Tuning a nanobody against a Xanthobacter DUF2188 domain-containing protein

Target sequence: MQKTEQRAFAAVWTGGKRDVIVAGTVRGLASEARAAAAAYWSGGWPEAKRRGWRIRPVLIRVEDETQETGHDR

Starting nanobody sequence: QVQLQESGGGLVQAGGSLRLSCAASGIISDFNIMAWYRQTPGKQRERIAIIFTEDQTSYVDSVKGRFTISRDDAKNTMYLQMNSLIPEDTAVYYCNLELLAPGSNGPFWGRGTQVTVSS

Computed backbone of the complex, before any changes:
Amino acid sequence: MQKTEQRAFAAVWTGGKRDVIVAGTVRGLASEARAAAAAYWSGGWPEAKRRGWRIRPVLIRVEDETQETGHDR
Amino acid sequence: QVQLQESGGGLVQAGGSLRLSCAASGIISDFNIMAWYRQTPGKQRERIAIIFTEDQTSYVDSVKGRFTISRDDAKNTMYLQMNSLIPEDTAVYYCNLELLAPGSNGPFWGRGTQVTVSS
Repeated sequence: MQKTEQRAFAAVWTGGKRDVIVAGTVRGLASEARAAAAAYWSGGWPEAKRRGWRIRPVLIRVEDETQETGHDR
Repeated sequence: QVQLQESGGGLVQAGGSLRLSCAASGIISDFNIMAWYRQTPGKQRERIAIIFTEDQTSYVDSVKGRFTISRDDAKNTMYLQMNSLIPEDTAVYYCNLELLAPGSNGPFWGRGTQVTVSS
């Protein structure tokens, strides 16, 4: 487990071929992420949920500058 | 960098129609949220319509049934069709873009276009 990694929560859209994180909803608490997601839709969280949005735990990792080693070739 | 440019505003009589456009330039991800906001003097900017990937849309109650948000991905342009306009729709209208790709900047805002509805 990397020391620069921390857990958070975000809305994830699950209605397509791939899950898509709604980056503007990333928060430290699931309830906060849900409130942020709800604000996108006039019908609030019930509408977001009907449209395939789900609150999921996510990992946030600080990337090292050297992780692009293939780029420097 | 993404730049947004609104057009289509102007003066219109009550009951009339206008179509606003928001052209986006720069690198646009396949997944994004676009929205229209409006603002009258002395009030907070209000999100009135959104379009999420693959044409999912939402509207505030005051515009439902009268306004339609849409997008043309080939032109990187979002539209707001505004029908049955009333004087209360008078405002500066702004387009807004949120890119959902990793490493994306934003949100991005247009400069706004004035819509004035006369009685």

The target was a DUF2188 domain-containing protein from Xanthobacter, or possibly one domain of it. The site included its strand residues Trp13 and Trp53, a stretch from Val20 to Gly24, another from Ala39 to Gly43 containing Tyr40, Trp41 and Ser42, and the helical residues Glu47 and Arg51. Numbering runs sequentially along each chain, not by an antibody scheme.

All structures and binding effects here came from computation, with nothing measured at the bench. In each round a script made one or more swaps in the template, meaning the best design up to that point. The first template was the starting nanobody, which had no reliably predicted position on the target.

Round 1 made E54D and S58D in the binder's CDR2, and computed binding stayed about level. One swap shortened an acidic side chain and the other added a negative charge. The nanobody could not be placed with confidence before or after, so there were no contacts to interpret, and the template was unchanged.

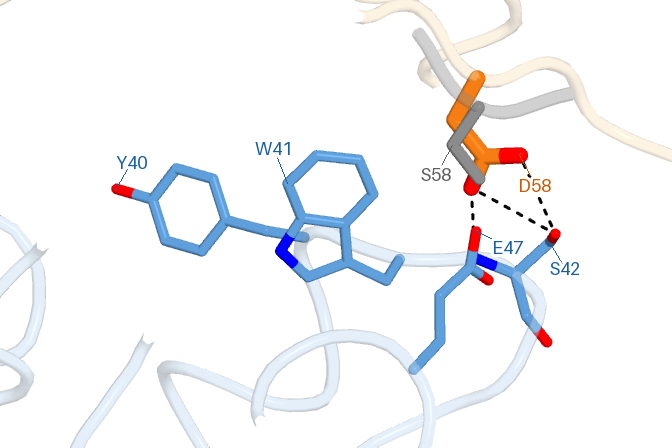
S58D is shown near target Tyr40, Trp41, Ser42 and Glu47, with the old side chain gray, the new one orange and target residues blue, as in all the close-ups. Each close-up shows one of several predicted models, with close polar atoms joined by dashes; only those that persist from model to model count as bonds in the text.

Round 2 combined S29P in CDR1 with L100N in CDR3, and predicted affinity increased. A defined complex appeared, with binder Asn100 hydrogen bonding to the backbone of target Ile21 and Ala23. An amide side chain can pair with exposed backbone groups, which leucine's cannot. Pro29 had no lasting contact with the target, so Asn100 looked the likelier cause, although the two were not tested separately. Both went into the template.

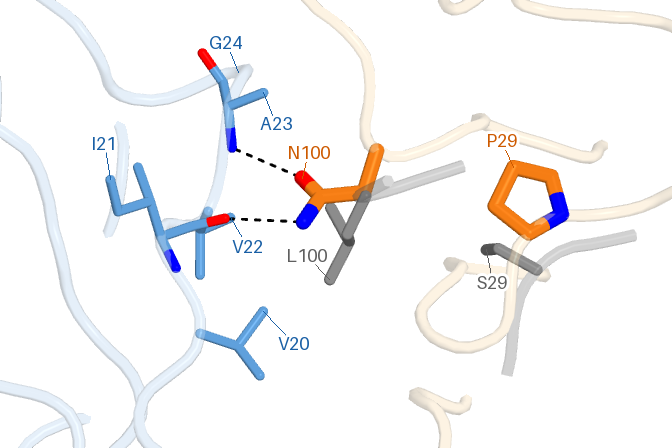
L100N and S29P are shown with the target stretch from Val20 to Gly24.

Round 3 tried E98V in CDR3, which scored below the template. Binder Glu98 had both lain against target Tyr40 and hydrogen bonded to it, and with valine the pose became uncertain. Valine is shorter and has no polar group, so it probably could not replace either the reach or the bond. Glu98 stayed.

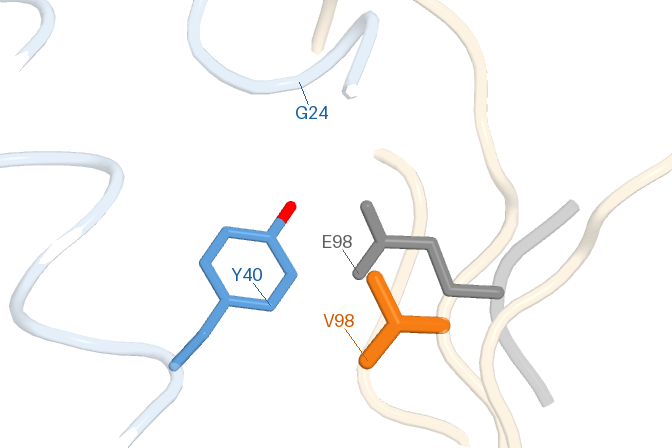
E98V is shown with target Gly24 and Tyr40.

Round 4 made S58D alone, and computed binding went up. Like the serine, binder Asp58 rested on target Trp41 and hydrogen bonded to Ser42, including its backbone. It also sat near target Glu47, a like charge that would normally count against it. Nearby, binder Gln56 gained a hydrogen bond to the backbone of target Arg51. That bond, or the carboxylate's strength as an acceptor, may have outweighed the repulsion. Asp58 joined the template. In round 1 the same swap had perhaps lacked a settled interface to act on, or had been masked by E54D.

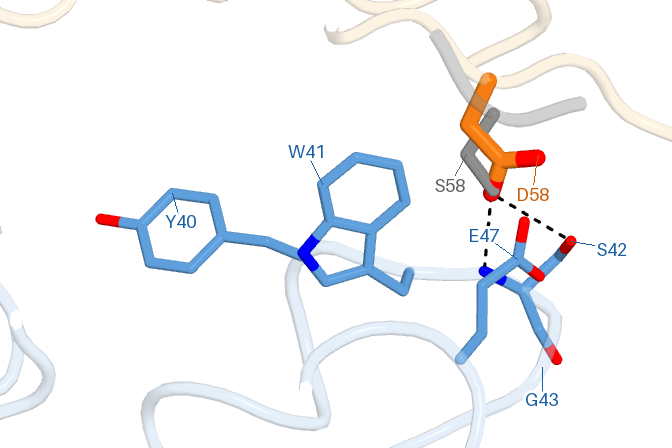
S58D is shown beside target Tyr40, Trp41, Ser42, Gly43 and Glu47.

Round 5 put F52L, T53I and D58Y into CDR2, and the result was far inferior by the score. In the template, binder Phe52 lay against target Tyr40, Trp41 and Trp53, binder Thr53 touched target Trp13, and Asp58 held target Ser42. The variant had no dependable pose. With all these contacts disturbed at once, no single swap could be blamed, and none was kept.

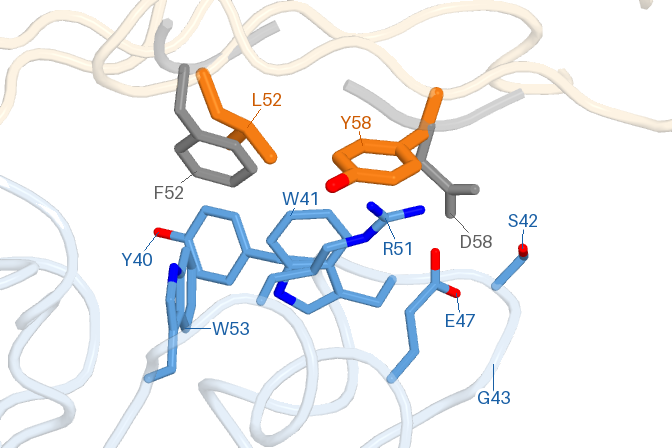
D58Y and F52L are shown among target Tyr40, Trp41, Ser42, Gly43, Glu47, Arg51 and Trp53.

In round 6, F52V on its own was predicted to be harmful. Of the target rings that Phe52 had reached, valine kept only Trp41. Binder Phe31 picked up target Val22 and binder Ile50 closed in on Tyr40, but Gln56 came off Trp41, and binder Asp55 and Gln56 both lost their hydrogen bonds to target Arg51. In this version of the loop, the smaller side chain seemed to cost both aromatic packing and the neighbors' bonds. Phe52 remained.

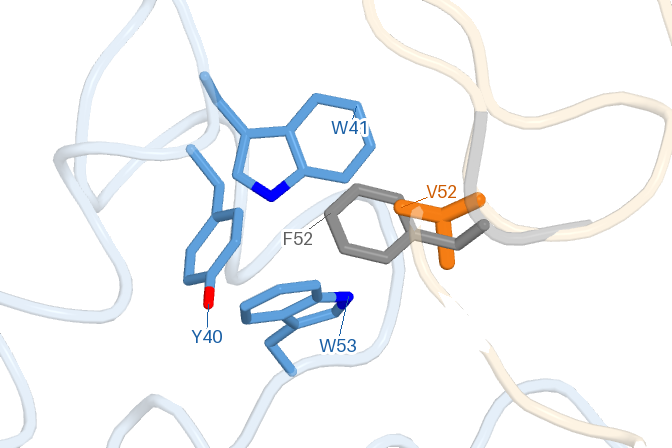
F52V is shown against target Tyr40, Trp41 and Trp53.

Round 7 tested F52I, and predicted affinity decreased. Isoleucine, one carbon larger than valine, reached target Trp41 and Trp53 but not Tyr40. Binder Phe31 gained Val22, and binder Glu54 replaced Thr53 against target Trp13. The Asp55 and Gln56 bonds to Arg51 vanished again, suggesting that a little more aliphatic bulk could not hold this loop as the ring had. The swap was dropped.

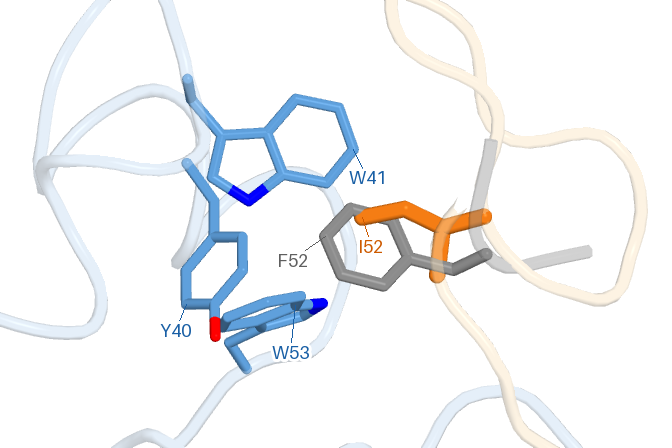
F52I is shown with the target's Tyr40, Trp41 and Trp53.

With E98G in round 8, computed binding went down sharply. Glycine left no side chain to pack or bond with target Tyr40, and no trustworthy pose remained. Its flexibility may also have loosened CDR3. Together with round 3, this pointed to binder Glu98 as an anchor, and it was retained.

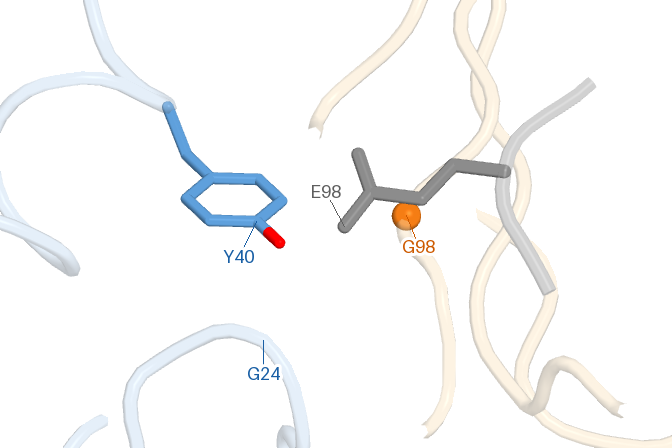
E98G is shown near target Gly24 and Tyr40.

Round 9 made T53I, which was inferior by the score. Binder Ile53 kept the contact with target Trp13 and added Val20, and Glu54 also reached Trp13. However, binder Phe31 lost Trp13, the Asp55 backbone lost its bond to Arg51, and Gln56 lost its bond to target Trp53. The larger, greasier side chain apparently gained contact at its neighbors' expense, so the template kept Thr53.

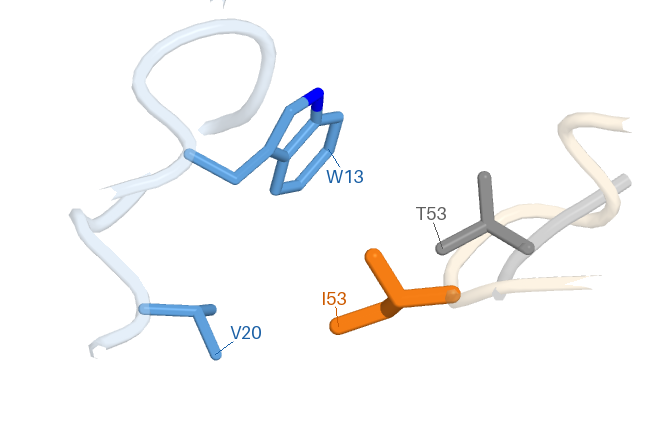
T53I is shown next to target Trp13 and Val20.

Round 10 paired I50L with F52V and scored below the template. Binder Ile50 had only grazed target Tyr40, whereas leucine sat against both Tyr40 and Trp41. Val52 touched only Trp41. Phe31 gained Val22, Glu54 took over from Thr53 on Trp13, and Asp58 pressed closer to Ser42, but the Asp55 and Gln56 bonds to Arg51 were missing. The extra packing did not make up for F52V, and neither swap was adopted.

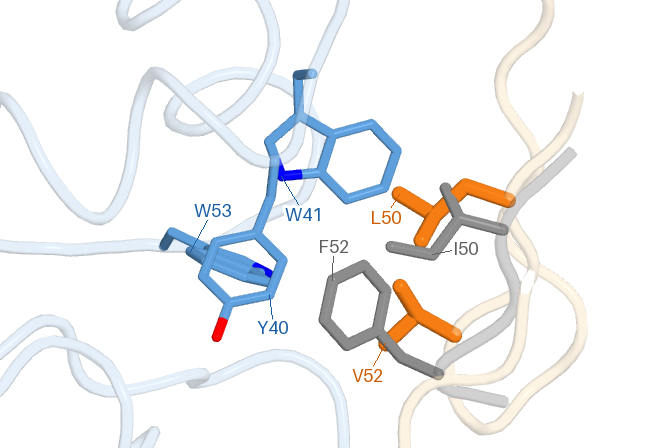
F52V and I50L are shown with target Tyr40, Trp41 and Trp53.

Round 11 introduced D58F, and predicted affinity decreased steeply. The nanobody no longer had a well-defined position. Phenylalanine removed the like charge near target Glu47, but it could not make the side-chain hydrogen bonds that Asp58 had offered Ser42, and it needed much more room. Despite the neighboring Trp41, this spot seemed to suit a small polar residue. Asp58 stayed.

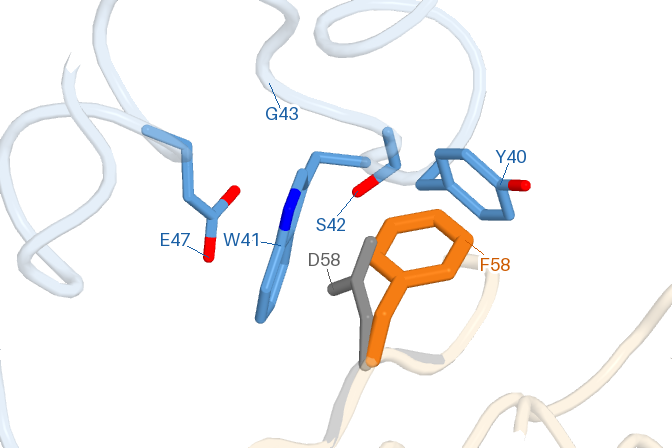
The D58F variant is laid onto the earlier design's pose, with target Tyr40, Trp41, Ser42, Gly43 and Glu47.

In round 12, F52V with D55S was predicted to be harmful. Binder Val52 reached target Trp41 and Trp53 this time, while Ser55 made no persistent contact where the Asp55 backbone had bonded to Arg51. Phe31, Ile50 and Asp58 gained packing on Val22, Tyr40 and Ser42 respectively, but Gln56 lost both Trp13 and its bond to Trp53. Since F52V alone had also scored lower, the serine's own effect was unclear. The template stood.

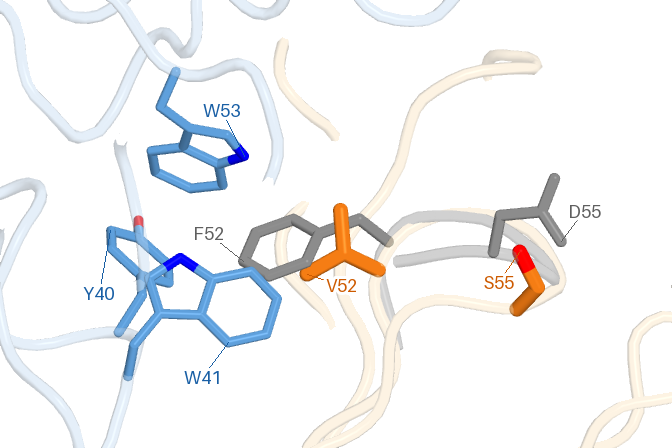
F52V, made together with D55S, is shown with target Tyr40, Trp41 and Trp53.

Round 13 brought together P29S, F52V and E54G, and the variant was superior by the score. Binder position 29, now back to serine, still had no regular contact. Val52 touched target Trp41, and Gly54 just brushed Trp13, where Glu54 had held nothing steadily. Phe31 gained Val22 and Ile50 gained Tyr40, while Thr53 left Trp13 and the Asp55 and Gln56 bonds to Arg51 were lost.

Those changes closely resembled round 6, so the contacts did not explain the reversal. Glycine may have let CDR2 relax around the smaller valine, or removing the proline may have freed CDR1, but neither was tested alone. All three swaps were carried into the template.

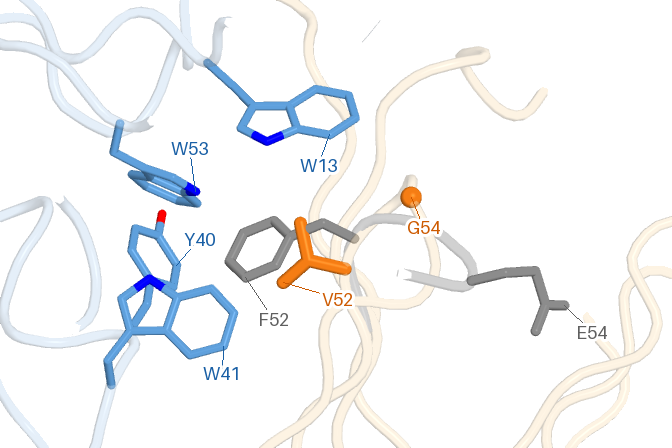
F52V and E54G are shown with target Trp13, Tyr40, Trp41 and Trp53.

Round 14 made I33V, I50M and N100F, one in each CDR, and computed binding went down a long way. Binder Ile33 and Ile50 had both packed against target Tyr40, and Asn100 had bonded to the backbone of Ile21 and Ala23. The variant could not be docked convincingly. Losing the amide was a plausible cause, given round 2, but the altered packing around Tyr40 could also have contributed. All three were discarded.

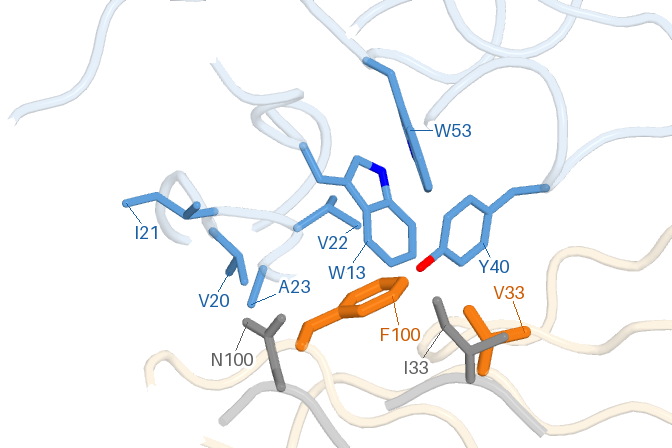
N100F and I33V are shown with target Trp13, Val20 through Ala23, Tyr40 and Trp53.

Round 15 tried V52D, which scored far below the template. Binder Val52 had lain against target Trp41, and with aspartate the prediction settled on no clear pose. A carboxylate among aromatic rings would probably shed water without finding a partner for its charge. Val52 was kept.

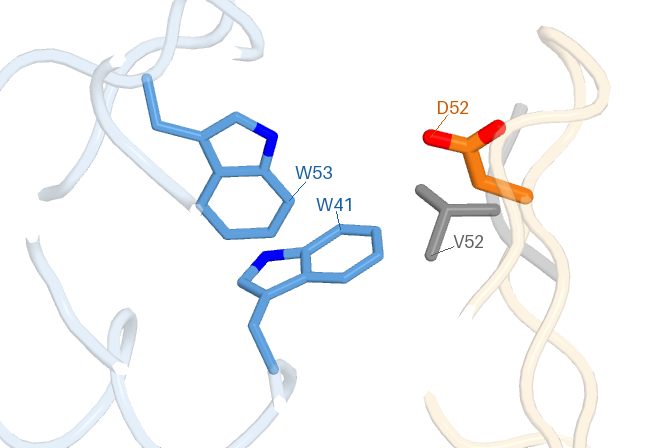
The V52D variant is overlaid on the earlier design's pose, next to target Trp41 and Trp53.

Round 16 combined I50Y, D58H and E98V, and was predicted to be very harmful. It replaced binder Ile50 and Glu98, both on target Tyr40, along with Asp58 on Trp41 and Ser42, and no credible pose was left. E98V and a ring at position 58 had each lowered the score before, but the share of each swap here was unknown. None was taken forward.

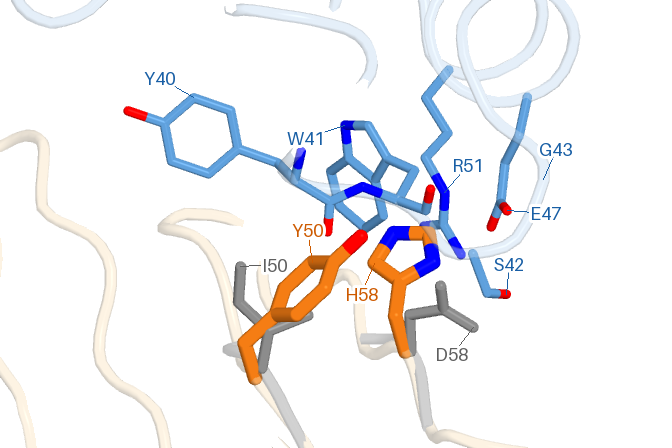
D58H and I50Y are laid onto the earlier design's pose, with target Tyr40 through Gly43, Glu47 and Arg51.

The best design overall came from round 13. It differed from the start by F52V, E54G, S58D and L100N, and its predicted binding was far superior, though the modelled interface was only moderately confident.

Final nanobody sequence: QVQLQESGGGLVQAGGSLRLSCAASGIISDFNIMAWYRQTPGKQRERIAIIVTGDQTDYVDSVKGRFTISRDDAKNTMYLQMNSLIPEDTAVYYCNLELNAPGSNGPFWGRGTQVTVSS

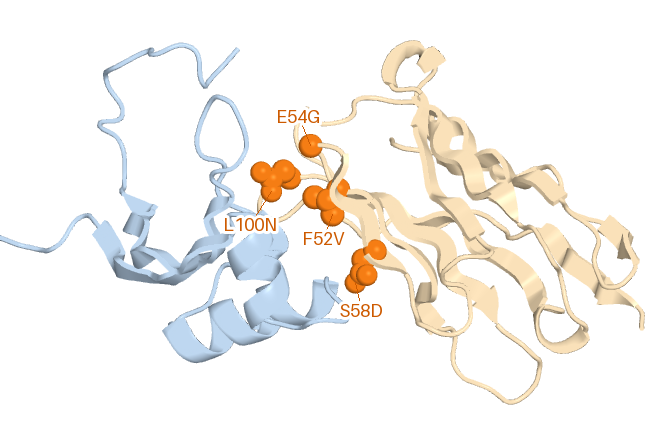
The whole final complex is shown with the target pale blue, the binder pale orange and the side chains that differ from the start as orange spheres.

The predictions favored a binder that covered the target's aromatic rings and made hydrogen bonds around them. Target Tyr40 was surrounded by binder Ile33, Ile50, Glu98 and framework Arg47, which also bonded to the backbone of Ala39 and Tyr40. Target Trp41 was covered by Val52, Gln56 and Asp58. Gln56 also touched Trp13 and bonded to target Trp53, and the binder's Thr57 backbone bonded to Arg51. Binder Phe31 lay across Trp13, Val20 and Val22, with Pro102 on Ala23.

For side chains, the predictions favored glutamate at binder position 98 for Tyr40, a small acceptor such as aspartate at 58 for Ser42, and probably asparagine at 100 for the Ile21 and Ala23 backbone. Position 52 needed to be hydrophobic, with phenylalanine preferred until valine arrived together with Gly54 and Ser29. They disfavored a negative charge at 52, a bulky ring at 58, valine or glycine at 98, and added packing, as with Ile53, that cost neighboring hydrogen bonds.